Client: The target is the exodeoxyribonuclease 7 small subunit from Anaerobiospirillum thomasii: MSETANVKMSSLEASLRELEELTAKIESGELPVDEAIALYSQGMHKALACRKTLMEMKQKVMQTRAQAGEAMAALNESNGSDDVF

The starting design is a 93-residue minibinder: MAKDDKKDDKDRKEILKFFRRLGKVFFRFLLNAAKLILKTKDPEKRELLFDFVDPLAAAAEESESADGVEERIQIIKRRVRRALRRALRRRRR

Here is the predicted structure of the unmutated complex.
Amino acid sequence: MSETANVKMSSLEASLRELEELTAKIESGELPVDEAIALYSQGMHKALACRKTLMEMKQKVMQTRAQAGEAMAALNESNGSDDVF
Amino acid sequence: MAKDDKKDDKDRKEILKFFRRLGKVFFRFLLNAAKLILKTKDPEKRELLFDFVDPLAAAAEESESADGVEERIQIIKRRVRRALRRALRRRRR
Repeated sequence: MSETANVKMSSLEASLRELEELTAKIESGELPVDEAIALYSQGMHKALACRKTLMEMKQKVMQTRAQAGEAMAALNESNGSDDVF
Repeated sequence: MAKDDKKDDKDRKEILKFFRRLGKVFFRFLLNAAKLILKTKDPEKRELLFDFVDPLAAAAEESESADGVEERIQIIKRRVRRALRRALRRRRR
């Protein structure tokens, strides 16, 4: 696998650990409500960035395996999930 | 040939593992949204929290493969919407 993929996975691991800690901090109820809402907004943006990275990696793996068949199946079922893997 | 298949299979498993962990994070954010909407008295912050509910629910559904999570997400979305409506129905002060 490429070095770019390994670097992205290491960065994702660190980000997920941070998100899990942030979620626990908000759940603890120890923070003032306004601080908890600010952390929630920060964590939400970070979580969406992590999802975007994962979707890109997933798409690269799918392209490697079966490009023509996967493209046709995805077009026919664009709004539905399907196990093409 | 078999070596290439094992390499791709390992990367796929790691990606799915990250999706599952991220889905749990999204689920926890949805639960926190309901709690924070009930706690804050600031209507601007309530709207900010509510605006995140639909994107969070969509992201959690796409990050999870298990159907049971979808059911729990819908219950929490309903709770958040009821909390917002209840807060908006409050009489003057």

Where do they meet?

Consultant: The binder's first two helices lie against a largely hydrophobic, helical face of the target, with charged residues along its edges. All structures and binding effects here come from prediction, not laboratory measurement. Each step changes the template, meaning the best design so far, and is compared with it.

Client: Is complex formation favoured or disfavoured by F29→T in the binder?

Consultant: Strongly disfavoured, the prediction says. F29, in the first helix, sits against target L19, L22, Y40 and G43, with a backbone hydrogen bond to Y40. The variant has no reliable placement. Small, polar threonine probably cannot cover that hydrophobic patch.

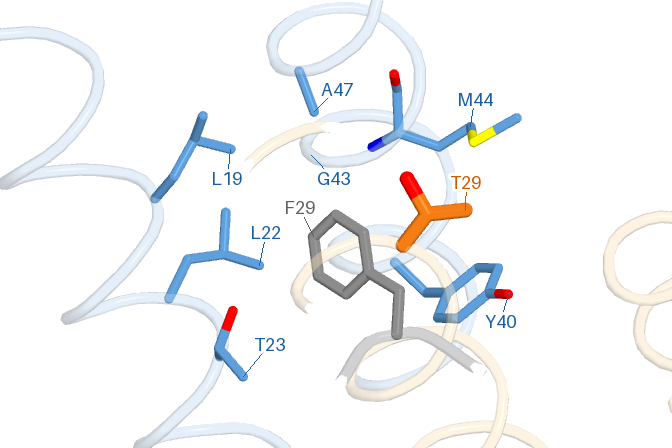
F29→T overlaid on the template's pose near target L19, L22 and Y40, with the old side chain gray, the new orange and target residues blue. Only one of the repeated predictions is pictured each time, with dashes for its possible hydrogen bonds; only those that persist from model to model count as bonds in the text.

Client: True or false: L22→V changes binding very little.

Consultant: False; predicted binding deteriorates. Binder L22 reaches from the first helix to target L16, A47, C50 and R51, and with valine the docking becomes uncertain. Valine is hydrophobic too, so its shorter, branched shape is the likely problem.

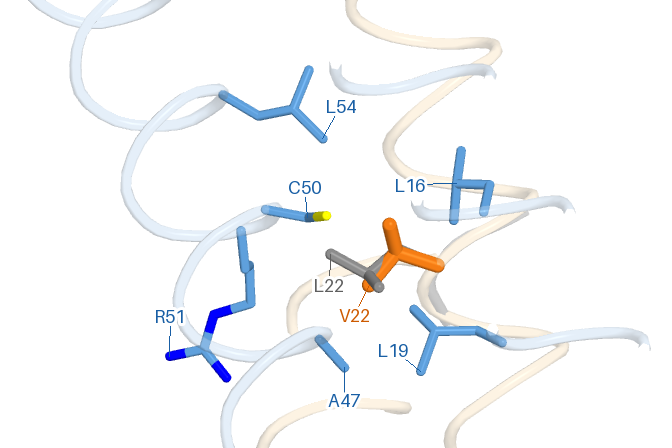
L22→V beside target L16, A47, C50 and R51.

Client: Does the I15→V/F52→L variant bind less well than the template?

Consultant: Yes, much less well in the model. Binder I15, in the first helix, meets target M57 and K58; F52, in the second, meets target Y40, S41 and M44. Both side chains shrink and no dependable pose emerges, but their effects cannot be separated.

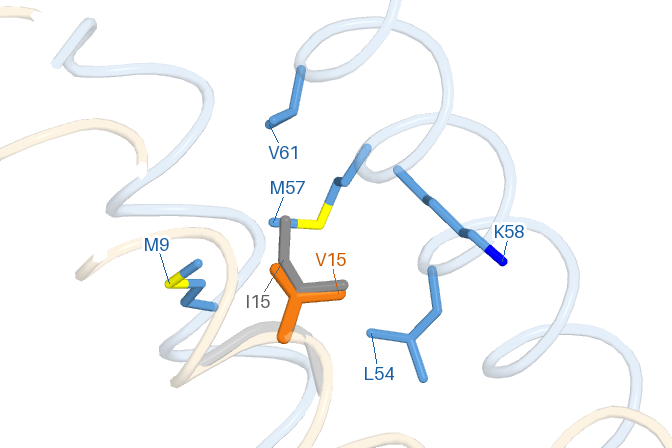
I15→V overlaid on the template's pose near target M57 and K58.

Client: Does N32→L/E62→K favour or disfavour the complex?

Consultant: It is predicted to favour it, so this becomes the template. Binder L32 keeps asparagine's contacts with target I26 and Y40 and adds E27. In the second helix, K62 trades a salt bridge with target R51 for contact between like charges. Leucine's better match to hydrophobic neighbours may outweigh that cost, though neither change is isolated.

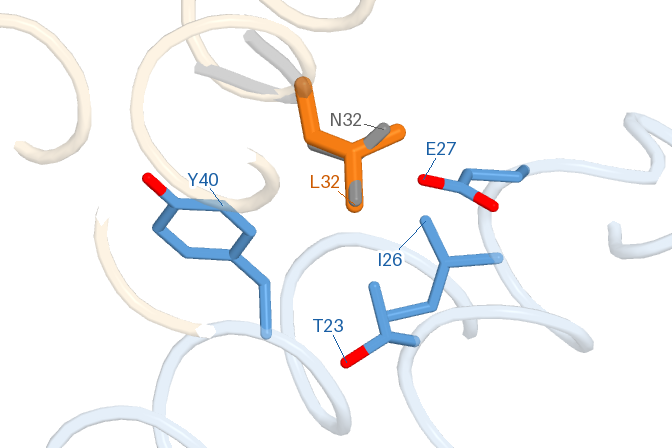
N32→L beside target I26, E27 and Y40.

Client: True or false: R21→V/L30→F/K39→I makes little difference.

Consultant: False; modelled binding falls sharply, and no convincing arrangement is found. Along the binder's first helix, R21 forms salt bridges with target E13 and E20 and touches L16, L30 grazes target Y40, and K39 rests against target V33. Valine cannot make those bridges, a plausible cause, but either other change could contribute.

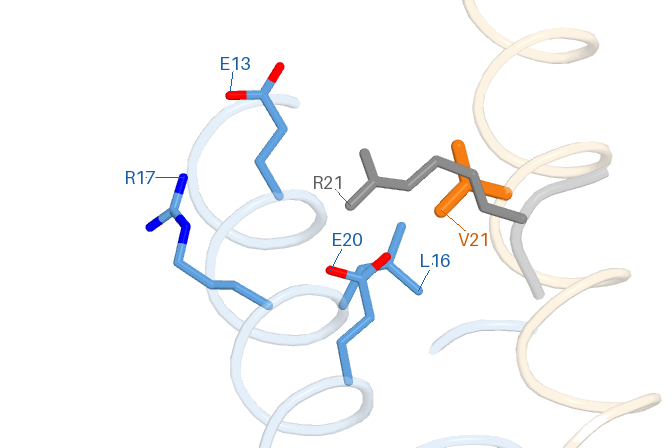
R21→V near target E13, L16, R17 and E20.

Client: Does F26→T bind less well?

Consultant: Yes, far less well by prediction. Binder F26, in the first helix, covers target A47, L48 and the stem of R51, whereas threonine only brushes A47. Nearby contacts shift, but apparently nothing replaces the ring's broad nonpolar surface.

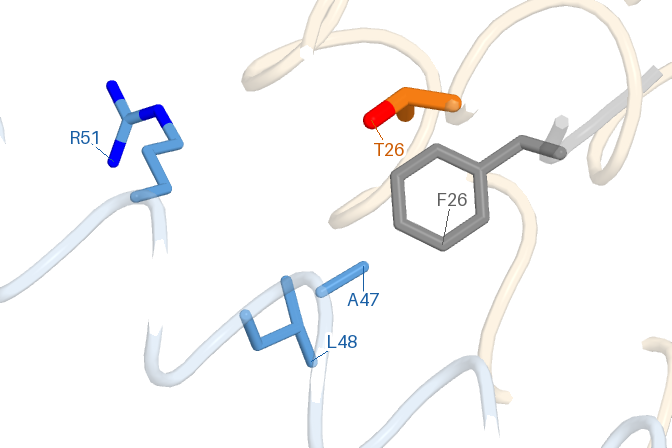
F26→T beside target A47, L48 and R51.

Client: Is the complex favoured or disfavoured by L49→P?

Consultant: Disfavoured in the model. Binder L49 touches target I37 and Y40. Proline keeps only Y40, and binder F52 loses its own contact with that tyrosine. Proline lacks a backbone NH, so it may also distort the second helix.

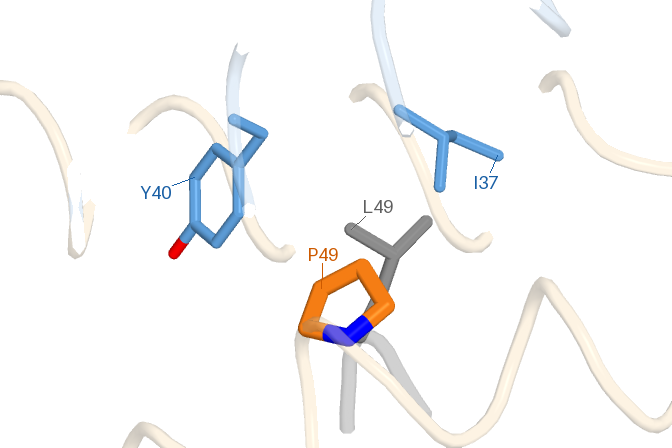
L49→P beside target I37 and Y40.

Client: True or false: L30→M leaves binding much as it is.

Consultant: False; predicted binding improves, and M30 joins the template. Like leucine, it only skims target Y40. Elsewhere, binder L22 gains target L54, while binder K45 loses its salt bridge to target D34. Flexible methionine may let the helices settle differently, but the contacts offer no clear explanation.

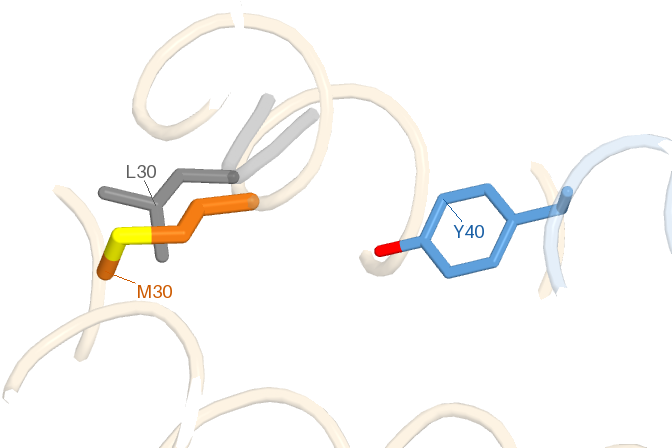
L30→M near target Y40.

Client: Does L56→A/S63→V bind less well than this template?

Consultant: Yes, less well as modelled. In the binder's second helix, A56 still touches target M44, while V63 loses serine's faint contact with target R51. Alanine may cover the methionine less fully than leucine, but the first helix gains contacts, and the cause remains uncertain.

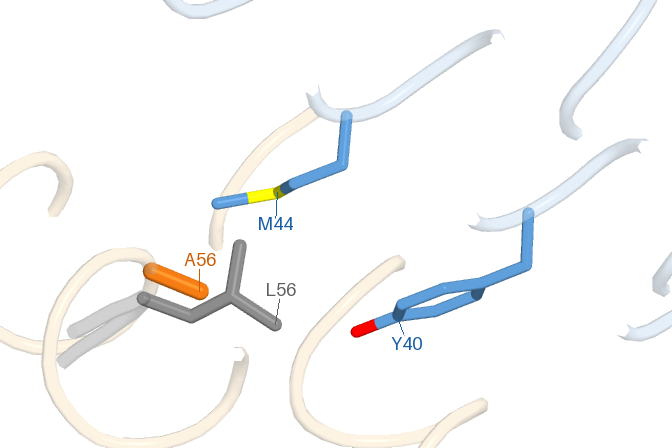
L56→A near target Y40 and M44.

Client: Is complex formation favoured or disfavoured by F52→A/K62→E/S63→V?

Consultant: Favoured, according to the prediction, and all three are carried forward. Binder A52 gives up target Y40 but keeps M44, which binder P55 now reaches too. E62 restores the salt bridge to target R51 and touches M55, and V63 now leans on R51. Replacing repulsion with attraction should help, and alanine may let the second helix sit closer, but no single change can be credited.

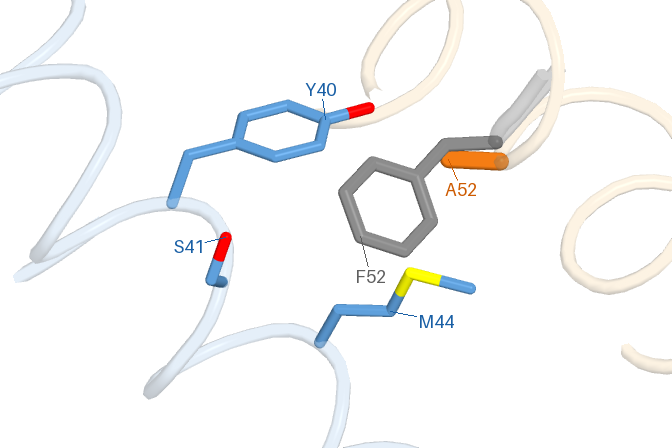
F52→A near target Y40, S41 and M44.

Client: True or false: E14→R/A59→D hardly affects binding.

Consultant: False; computed binding deteriorates greatly. Binder position 14 touches target M9 either way. A59, in the second helix, is just within reach of target L48 and R51; aspartate forms a salt bridge with R51, while binder P55 loses target M44. The cost of confining a charge near L48 might exceed the bridge's benefit, though this pair alone cannot show that.

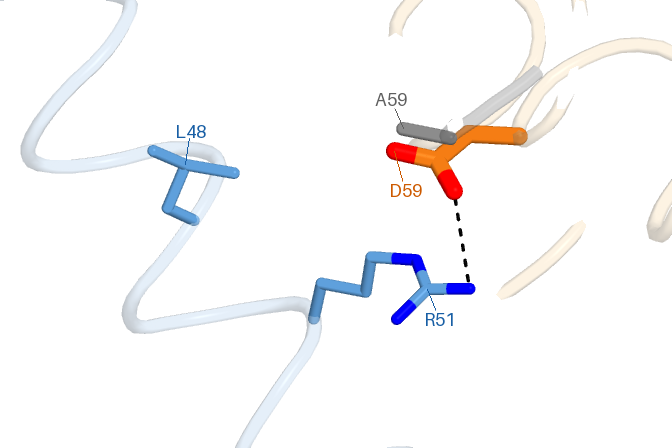
A59→D beside target L48 and R51.

Client: Does F29→L/L38→Q bind less well?

Consultant: No, about as well in the model, and the template stays. Binder L29 keeps the contact and backbone hydrogen bond with target Y40 but loses L22, T23, G43 and M44. Binder position 38 has no consistent target contact either way. Set beside threonine, this suggests that position 29 needs a sizeable hydrophobic side chain, not necessarily a ring.

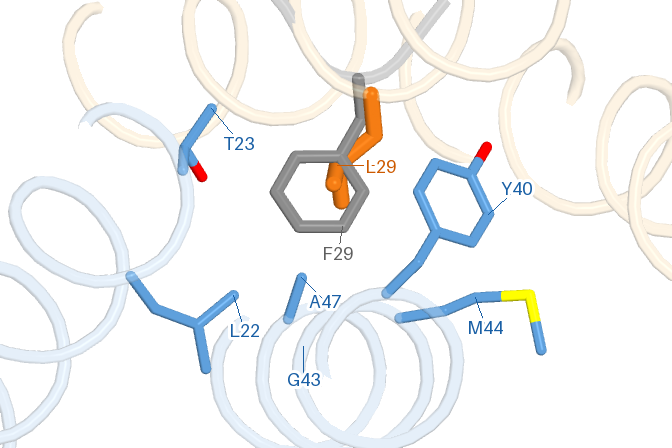
F29→L among target L22, T23, Y40, G43 and M44.

Client: Does E14→R alone favour or disfavour the complex?

Consultant: Neither; predicted formation is essentially unaffected, so the template keeps E14. Both side chains touch target M9, presumably through their carbon stems, making charge unimportant. That points to A59→D as the source of the earlier pair's loss.

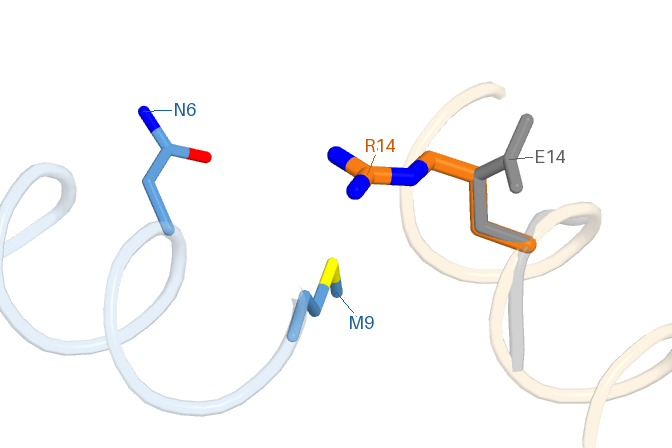
E14→R near target N6 and M9.

Client: True or false: F18→A/R21→V changes binding very little.

Consultant: False; the model shows a large loss and no trustworthy pose. Binder F18 nestles among target M9, L12, E13, L16 and L54, while R21 bridges to target E13 and E20. The pair removes both a hydrophobic ring and a complementary charge. Both variants containing V21 fare badly, but neither isolates it.

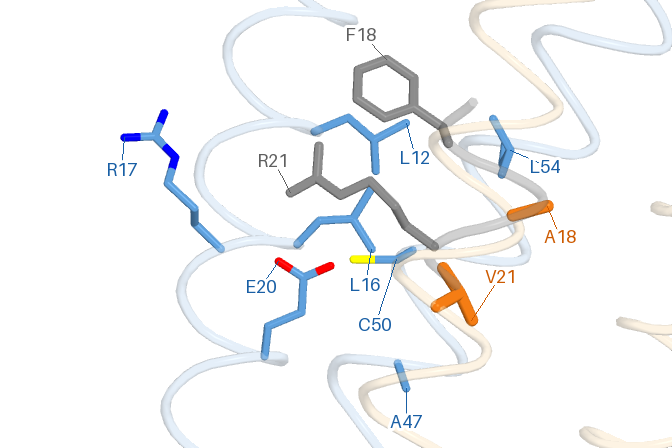
F18→A/R21→V overlaid on the template's pose near target L12, L16, E20 and L54.

Client: Does T40→R bind less well than the template?

Consultant: Yes, it is predicted to bind far less well. Binder T40, in the loop between the first two helices, touches target I37. Arginine meets target V33 instead, and binder P55 loses target M44. A long, charged side chain probably fits this nonpolar corner poorly.

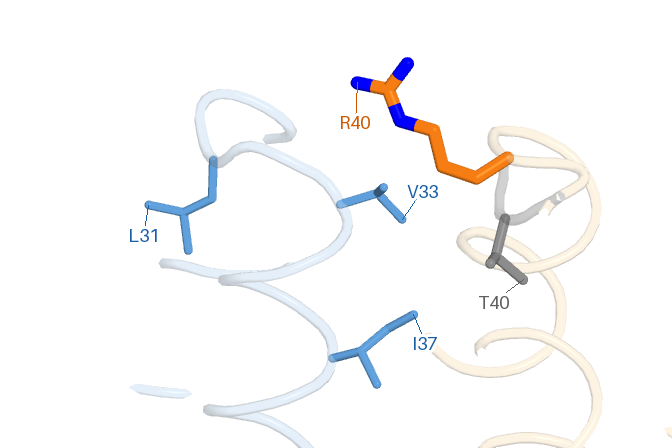
T40→R near target L31, V33 and I37.

Client: Is the complex favoured or disfavoured by F19→G?

Consultant: Neither, by prediction, and F19 stays. Its ring lies against target L54, M55 and K58, whereas glycine scarcely reaches L54. Binder V63 gains contact with L54, perhaps compensating in part. Extensive contact evidently need not make a residue essential.

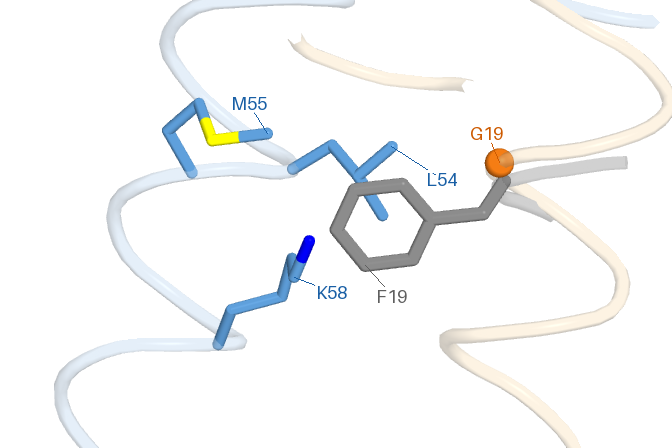
F19→G beside target L54, M55 and K58.

Client: True or false: D4→E has little effect.

Consultant: True in the model, so the template is unchanged. Near the start of the binder's first helix, neither residue has a lasting target contact, and the charge stays the same.

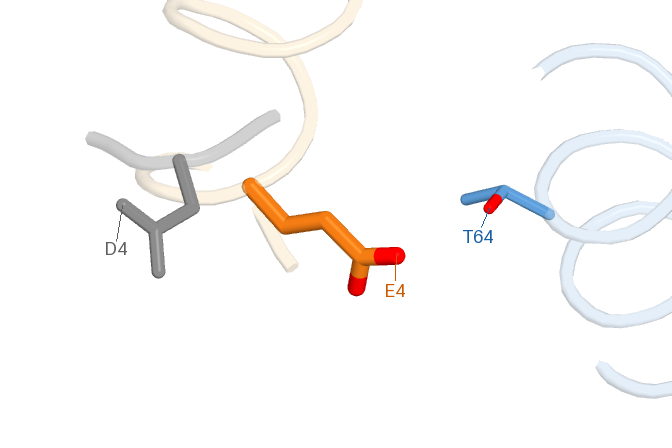
D4→E with target T64.

Client: Which design comes out best overall?

Consultant: The one carrying L30→M/N32→L/F52→A/S63→V, with position 62 back at its original glutamate. It is predicted to bind far better than the start, with a confidently modelled interface: MAKDDKKDDKDRKEILKFFRRLGKVFFRFMLLAAKLILKTKDPEKRELLFDAVDPLAAAAEEVESADGVEERIQIIKRRVRRALRRALRRRRR

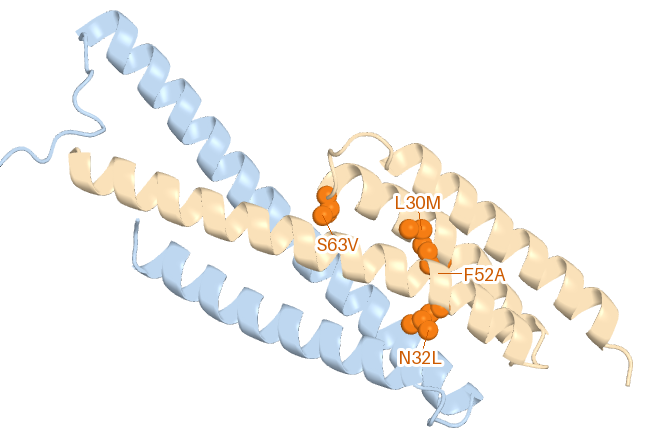
The whole final complex, with the target pale blue, the binder pale orange and side chains that differ from the start as orange spheres.

Client: What does this target want from a binder?

Consultant: The predictions favour a hydrophobic stripe along the binder's first helix: leucine at 22 and phenylalanine at 26 around target A47 and R51, and phenylalanine or leucine at 29 against target Y40. Methionine is preferred to leucine at 30. In the second helix, L49 suits target I37 and Y40, and T40 in the preceding loop suits target I37.

Evidence from combined changes more tentatively supports binder F18 and L32 against hydrophobic neighbours, R21 facing target E13 and E20, E62 and V63 by target R51, and A52 and L56 over target M44.

The predictions argue against valine at binder position 22, threonine at 26 or 29, arginine at 40, proline at 49 and probably aspartate at 59, despite its salt bridge. Binder positions 4, 14, 19 and probably 38 tolerate the changes tried.